# Designing a minibinder against a Streptomyces acyl carrier protein

Target, acyl carrier protein from Streptomyces: MTQSPITTGGHTAPDGPGREAPAGVRRRIAAVLTGQFKVPAESVQPHTTLREMKFDSLVLIELGLVLDKEFSVAIDDGELSDAFTLEELAAFVAGKQADA

Starting binder: SYAEMIEKFKENLEFASNALNLLREIVEELKAGPYDESAARRIAAIIGADMSILFDMLAEKGVPEDLKEQVKSLISDLSELMGEVESVVAANN

The two are predicted to dock like this:
Amino acid sequence: MTQSPITTGGHTAPDGPGREAPAGVRRRIAAVLTGQFKVPAESVQPHTTLREMKFDSLVLIELGLVLDKEFSVAIDDGELSDAFTLEELAAFVAGKQADA
Amino acid sequence: SYAEMIEKFKENLEFASNALNLLREIVEELKAGPYDESAARRIAAIIGADMSILFDMLAEKGVPEDLKEQVKSLISDLSELMGEVESVVAANN
């Protein structure tokens, strides 16, 4: 019994290796922070640093692992800084997607 | 305060436990897929960094022994996981 694929996504492959815009990456990261890391939503603002969200060295390592899986990128030990704002983290991840 | 220090210590234990569980999944993916030496090296470095932080936590003064035993258990589990990564590398030289 074959299933018909008539329901086309038409949904794109993004052009080329696909680099999500930093604002879209930021929104997805914000969802990770509020969901998995339980950061209060009022604390997850574009200019708030990870340090202000209470990320220390250990939590940063876990965040890197989660972002690796969420965005299919490779974030090495020490590449994340608690001085990153949410905006800077989003730009960093978007840059990693372009290099993947 | 002491109560705040203990609460942060417990939060860090929870985060380390979550990291261990995620690392276990990642190591299973490494074993199941085509060998990826770069990924294996990155994973080993992350395990080592986690263990280093846990050793620092073990040195913290004033922490109840039951919490330090949990830290020791996590270190032991990460050491075993490192052995698994090293075995994958050795099998695929």
């Amino acid at each position: 019994m074959t299933q018909s694929p008539i329901t086309t996504g038409g949904h794109t492959a993004p052009d080329g290796p696909g680099r999500e815009a930093p604002a879209g990456v930021r929104r997805r990261i914000a969802a990770v922070l509020t969901g998995q890391f339980k950061v209060p939503a009022e604390s997850v603002q574009p200019h708030t640093t990870l340090r202000e969200m209470k990320f220390d060295s250990l939590v940063l390592i876990e965040l890197g692992l989660v972002l690796d899986k969420e965005f299919s990128v490779a974030i090495d030990d020490g590449e994340l800084s608690d001085a990153f704002t949410l905006e800077e983290l989003a730009a960093f991840v978007a840059g990693k997607q372009a290099d993947a | 305060s002491y109560a705040e220090m203990i609460e942060k210590f417990k939060e860090n234990l929870e985060f380390a436990s979550n990291a261990l569980n995620l690392l276990r999944e990642i190591v299973e993916e490494l074993k199941a897929g085509p060998y990826d030496e770069s990924a294996a090296r990155r994973i080993a470095a992350i395990i080592g960094a986690d263990m280093s932080i846990l050793f620092d936590m073990l040195a913290e003064k004033g922490v109840p022994e039951d919490l330090k035993e949990q830290v020791k258990s996590l270190i032991s589990d990460l050491s075993e996981l490192m052995g698994e990564v090293e075995s994958v590398v050795a099998a695929n030289n």

All structures and binding effects described here were predicted by computer, not measured.

## The helical face of the target

Trial 1 changed binder Ala16 to Leu and Glu29 to Lys, and the modelled interface deteriorated. On the binder's first helix, Ala16 had rested against target Leu58, and Glu29 had formed a salt bridge with target Lys69. The variant could not be placed reliably, perhaps because of crowding or repulsion between the lysines. The starting binder remained the working design.

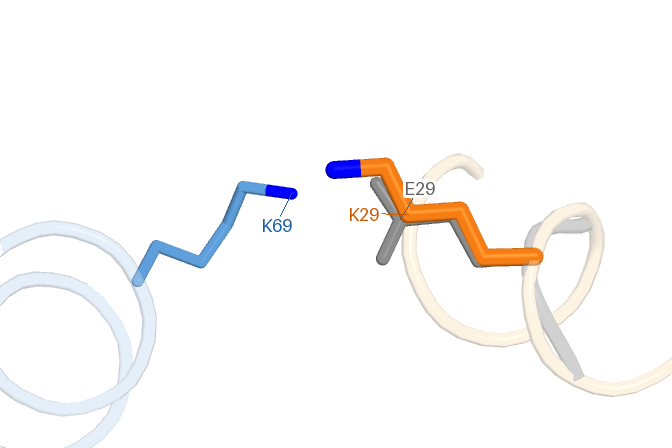
Binder Glu29 to Lys, overlaid on the earlier pose near target Lys69, with the old side chain gray, the new one orange and the target blue. Throughout, dashed lines are the polar contacts of just the one model drawn; the text counts only contacts that most of the models share.

Trial 2 combined Phe15 to Ile, Arg42 to Ser and Val71 to Ala, and was expected to reduce affinity. Phe15 had touched target Leu58 and Val59. Arg42, on the second helix, had paired with target Asp68 and lain against Ala74 and Asp76, while Val71, on the third, had no lasting contact. No clear binding mode emerged, possibly because serine cannot replace arginine's charge and reach.

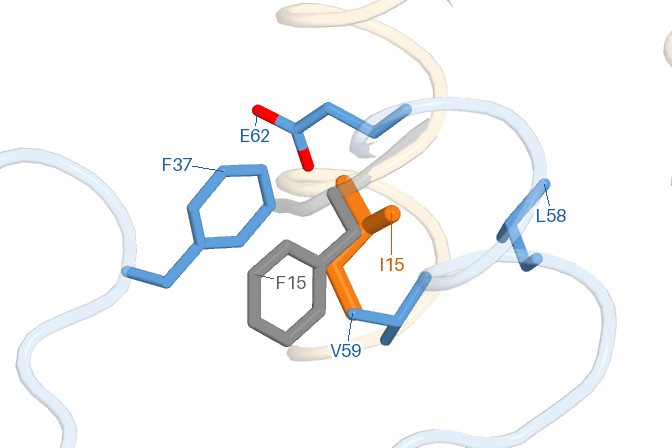
Binder Phe15 to Ile, near target Phe37, Leu58, Val59 and Glu62.

With Arg42 to Glu and Ile46 to Leu in trial 3, the modelled interface deteriorated. Ile46 had packed against target Leu65. The new geometry was uncertain, but glutamate would probably be repelled by target Asp68 and Asp76.

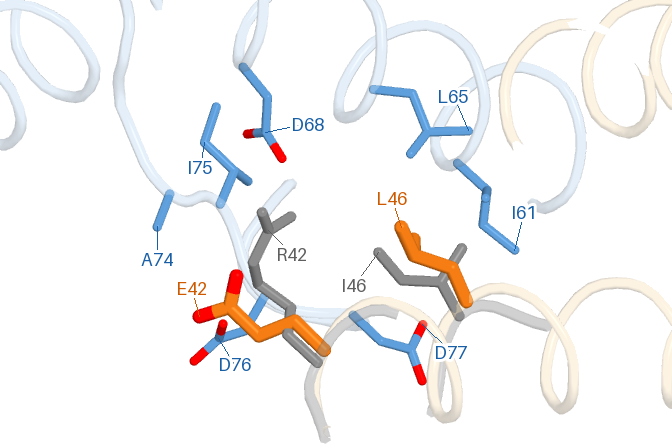
Binder Arg42 to Glu and Ile46 to Leu, overlaid near target Leu65, Asp68 and Asp76.

Trial 4 introduced Leu22 to Met, Glu29 to Gln and Ile46 to Met, and predicted affinity was reduced. Both branched residues had covered target Leu65, with Leu22 also reaching Val66. Flexible methionines may have suited this hydrophobic patch less well, though there was no dependable pose to inspect.

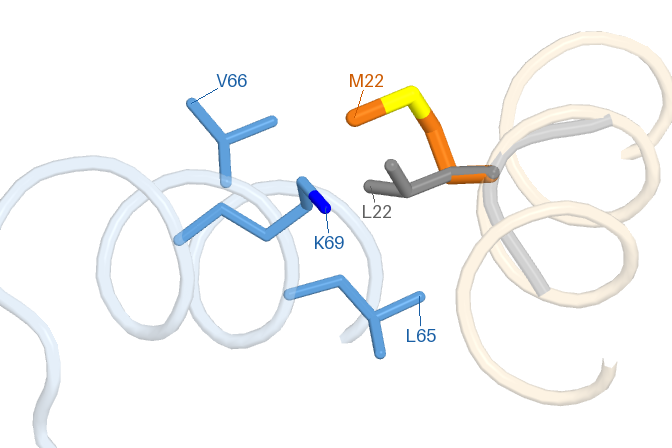
Binder Leu22 to Met, overlaid near target Leu65, Val66 and Lys69.

Trial 5 changed Phe15 to Thr and Ile26 to Gln, and the modelled interface improved greatly. Thr15 kept the contacts with target Leu58 and Val59 and added Glu62. Ile26 had only grazed target Leu65 and Lys69, whereas Gln26 hydrogen-bonded to target Asp68. Polar side chains plausibly suited these acidic neighbors, outweighing the loss of Glu29's salt bridge to target Lys69. Both first-helix mutations entered the working design.

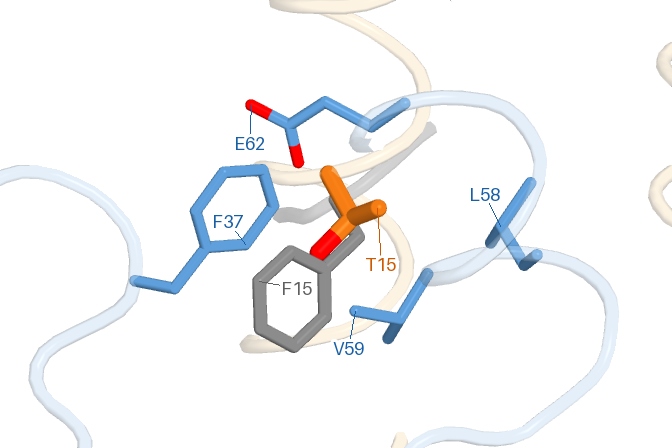
Binder Phe15 to Thr, near target Phe37, Leu58, Val59 and Glu62.

## The target helix and its flanking loops

Trial 6, Arg42 to Val with Ile53 to Val, was expected to reduce affinity sharply. Arg42 had by now formed salt bridges with target Asp68 and Asp76, and Ile53 had sat against target Ser57 and Leu58. The variant found no convincing position, perhaps because valine was too short to maintain these second-helix contacts.

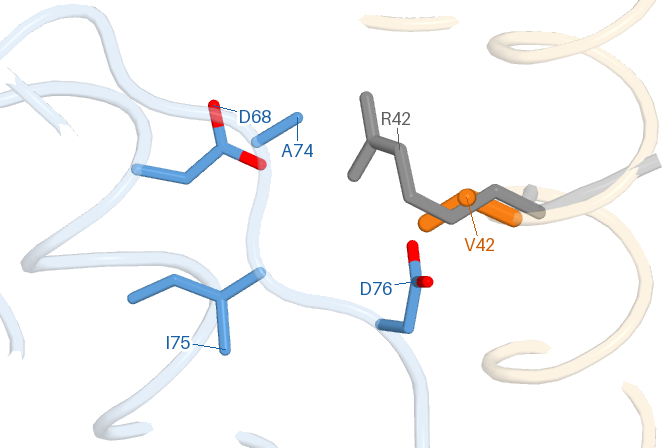
Binder Arg42 to Val, overlaid near target Asp68, Ala74 and Asp76.

In trial 7, Lys8 to Glu, Gln26 to Leu and Arg42 to Ala made the modelled interface deteriorate severely. Lys8 had formed a salt bridge with target Asp56. The pose was unresolved, but all three mutations removed partners for target aspartates, a likely cost.

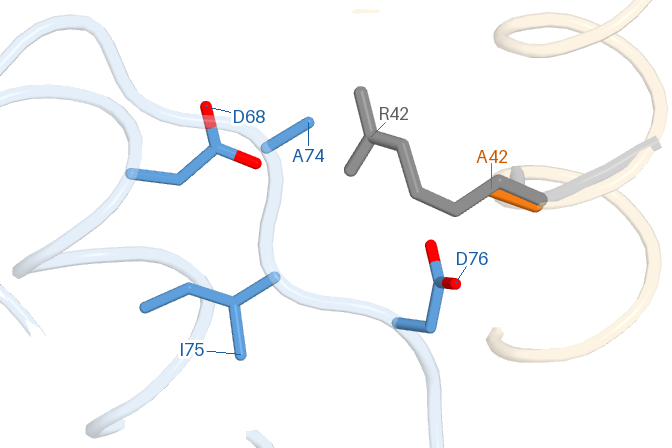
Binder Arg42 to Ala, overlaid near target Asp68, Ala74 and Asp76.

Trial 8 paired Ala19 to Met with Ala45 to Lys, greatly reducing predicted affinity. Ala19 had brushed target Ile61 and Leu65, and Ala45 target Asp77. Both replacements looked chemically compatible, and without a reliable new pose the contacts did not explain the result.

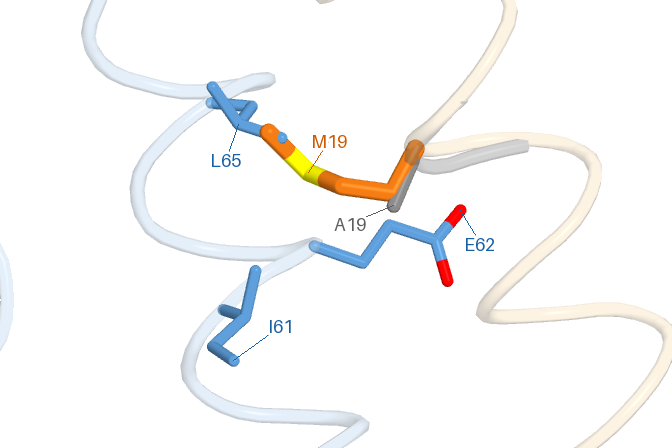
Binder Ala19 to Met, overlaid near target Ile61, Glu62 and Leu65.

After Ala49 to Leu and Ile53 to Phe in trial 9, the modelled interface deteriorated markedly. Ala49 had skimmed target Ile61 and Asp77, but the binder shifted and Leu49 met target Val59. Phe53 kept target Leu58 and lost Ser57. Binder Asp50 settled against target Leu58 as binder Asn12 left it, and target Glu62 lost both its contact with binder Thr15 and its hydrogen bond to binder Asn18. The added bulk may have pushed the helices out of register.

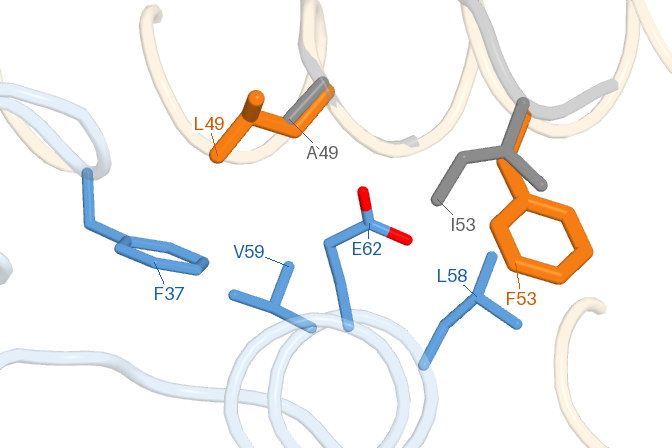
Binder Ala49 to Leu and Ile53 to Phe near target Leu58 and Val59, with the old binder laid onto the new pose.

## The polar rim and the hydrophobic patch

Trial 10 changed Lys8 to Tyr and Gln26 to His, and was expected to reduce affinity substantially. The variant's placement was uncertain. Tyrosine had no charge to offer target Asp56, and histidine's rigid ring may have missed the hydrogen bond to target Asp68.

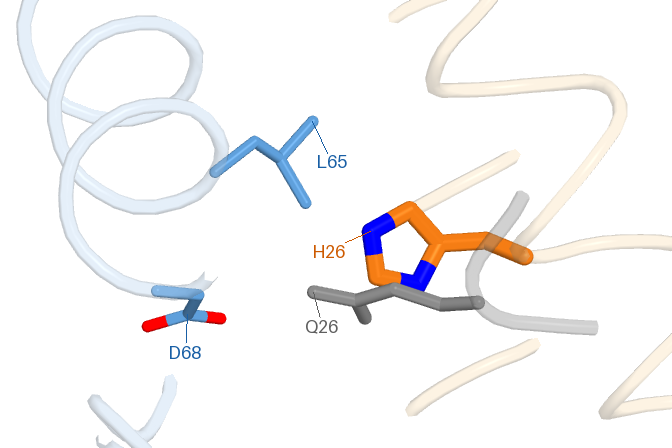
Binder Gln26 to His, near target Leu65 and Asp68.

Trial 11 brought together Ala16 to Glu, Glu25 to Asp and Gln26 to Ile, and the modelled interface deteriorated greatly. With no trustworthy pose, several causes remained possible. A charge was placed beside target Leu58, the side chain that had paired with target Lys69 was shortened at position 25, and isoleucine could not hydrogen-bond to target Asp68.

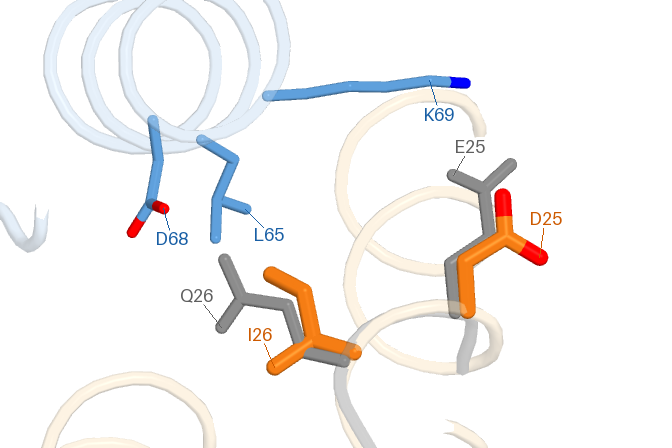
Binder Glu25 to Asp and Gln26 to Ile, overlaid near target Leu65, Asp68 and Lys69.

Ala45 to Val and Asp50 to Glu, in trial 12, strongly reduced predicted affinity. Ala45 had lightly touched target Asp77, and Asp50 target Leu58 and Ile61. Space along the second helix may have been tight, although no firm pose showed a clash.

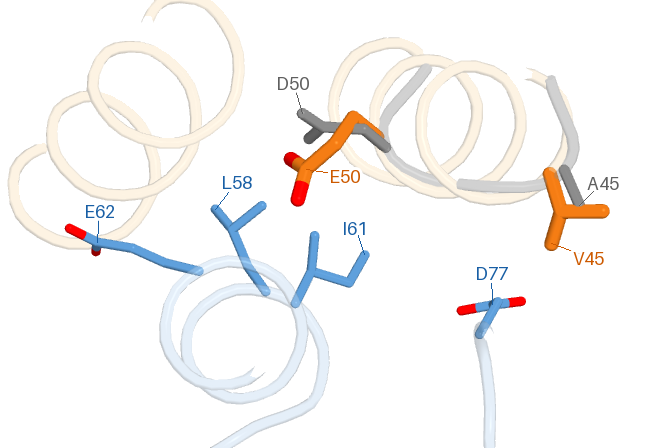
Binder Ala45 to Val and Asp50 to Glu, overlaid near target Leu58, Ile61 and Asp77.

Trial 13 made the mutations Leu20 to Ile, Gln26 to Lys and Arg42 to Gln, and the modelled interface deteriorated sharply. Leu20 had no persistent contact, but the other two had both engaged target Asp68. The binding mode became unclear, and a positive charge at position 26 apparently did not compensate for the one removed at 42.

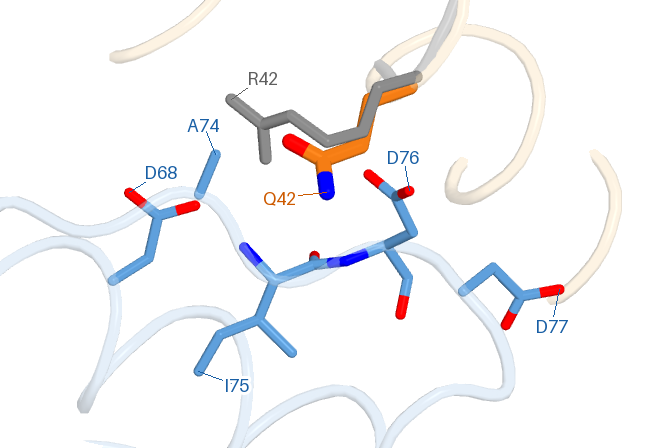
Binder Arg42 to Gln, overlaid near target Asp68, Asp76 and Asp77.

Trial 14, Leu22 to Ser with Asp50 to Gly, was expected to reduce affinity greatly. Leu22 had covered target Leu65 and Val66, and Asp50 had just reached target Leu58 and Ile61. Neither replacement held a steady contact. Lost hydrophobic packing and glycine's tendency to loosen helices could both have contributed.

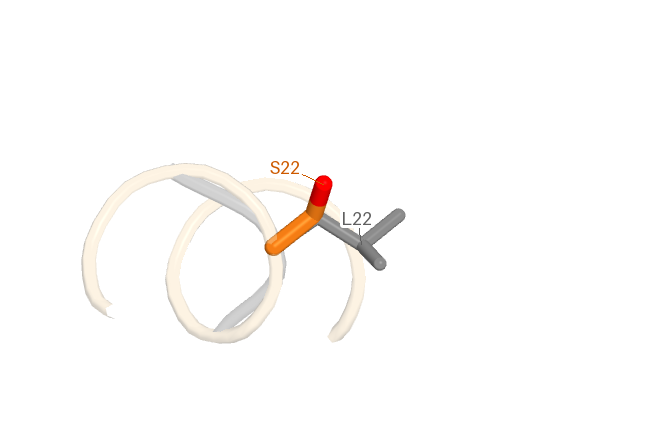
Binder Leu22 to Ser, with the old binder laid onto the new pose and no target residue close enough to draw.

## Around target Leu58, Ile61 and Asp77

Trial 15 changed Ala19 to Leu and Ala49 to Lys, and the modelled interface improved. Both alanines had made only glancing contacts. Leu19 nestled among target Leu58, Ile61, Glu62 and Leu65, while Lys49 lay against target Ile61 and Asp77, a mixed surface that may suit its hydrocarbon stem and charged tip. Meanwhile, Ala16 lost target Leu58, Leu22 lost target Val66, and Arg42 lost its salt bridge to target Asp68. Both mutations joined the working design.

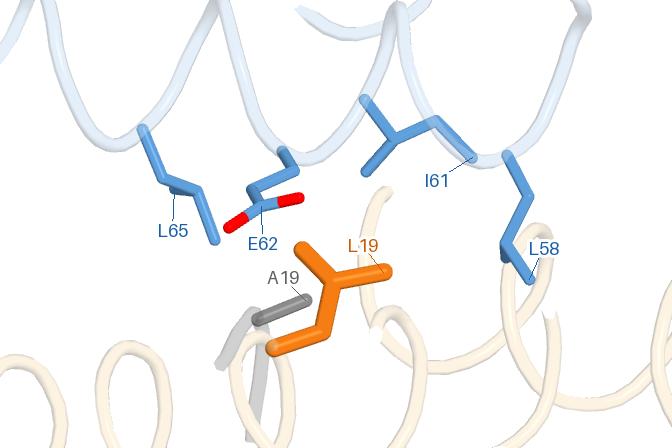
Binder Ala19 to Leu, near target Leu58, Ile61, Glu62 and Leu65.

In trial 16, Arg42 to Ala and Lys49 to Val were expected to reduce affinity severely. Arg42 had stretched along target Ala74, Ile75 and Asp76, and Lys49 had reached target Asp77. The variant had no well-defined position, plausibly because this acidic loop lost two long, positive partners.

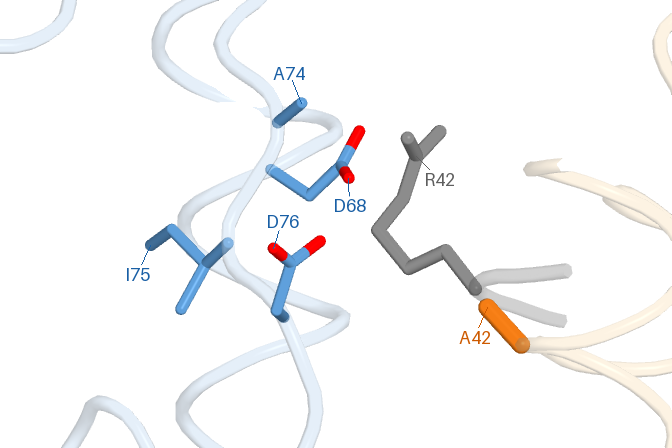
Binder Arg42 to Ala, near target Asp68, Ala74, Ile75 and Asp76.

With Lys8 to Tyr, Thr15 to Asp and Ala45 to Tyr in trial 17, the modelled interface deteriorated greatly. The pose was unreliable, but possible costs included losing the salt bridge to target Asp56, repelling target Glu62 and crowding target Asp77.

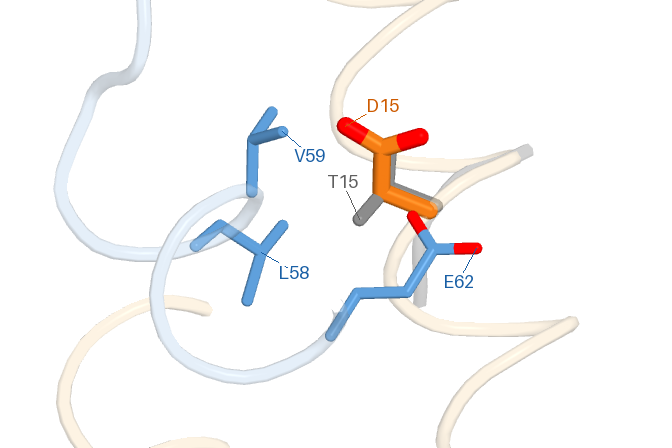
Binder Thr15 to Asp, overlaid near target Leu58, Val59 and Glu62.

Trial 18 combined Ala3 to Glu, Leu19 to Ala and Asp50 to Leu, and was expected to enhance affinity. Position 3 had no steady contact before or after. Ala19 gave up the leucine's packing and only brushed target Ile61 and Leu65, while binder Leu22 regained target Val66. Leu50 touched target Leu58 and Ile61 as lightly as aspartate had. Removing a charge beside these hydrophobic residues may have helped, but no mutation was tested alone. All three were kept.

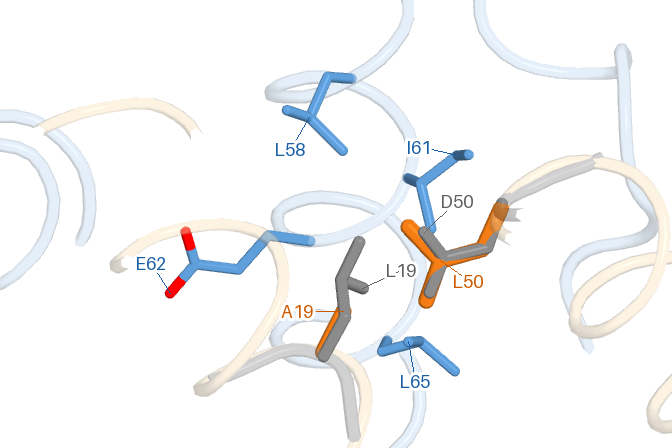
Binder Leu19 to Ala and Asp50 to Leu, near target Leu58, Ile61, Glu62 and Leu65.

## The whole interface

The best design overall came from trial 18: SYEEMIEKFKENLETASNALNLLREQVEELKAGPYDESAARRIAAIIGKLMSILFDMLAEKGVPEDLKEQVKSLISDLSELMGEVESVVAANN

It differed from the start at Glu3, Thr15, Gln26, Lys49 and Leu50, and its interface was confidently modelled and greatly improved.

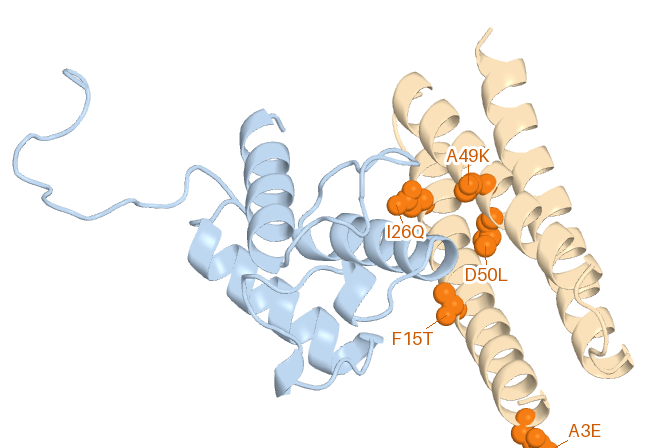
The final complex, with the target pale blue, the binder pale orange and side chains that differ from the start as orange spheres.

The predictions favored a hydrophobic center, with binder Leu22, Leu23 and Ile46 against target Leu65, and binder Ile53 against target Leu58. Around it they favored complementary polar groups: Lys8 for target Asp56, Thr15 and Asn18 for target Glu62, Gln26 for target Asp68, and Glu25 for target Lys69. Long, positive side chains at binder positions 42 and 49 appeared to suit the target's acidic loop.

They disfavored every variant that replaced binder Lys8, Gln26 or Arg42, enlarged Ala45, or altered Leu22, Ile46 or Ile53. Because mutations always came in groups, these predicted preferences applied more securely to the combinations than to any single residue.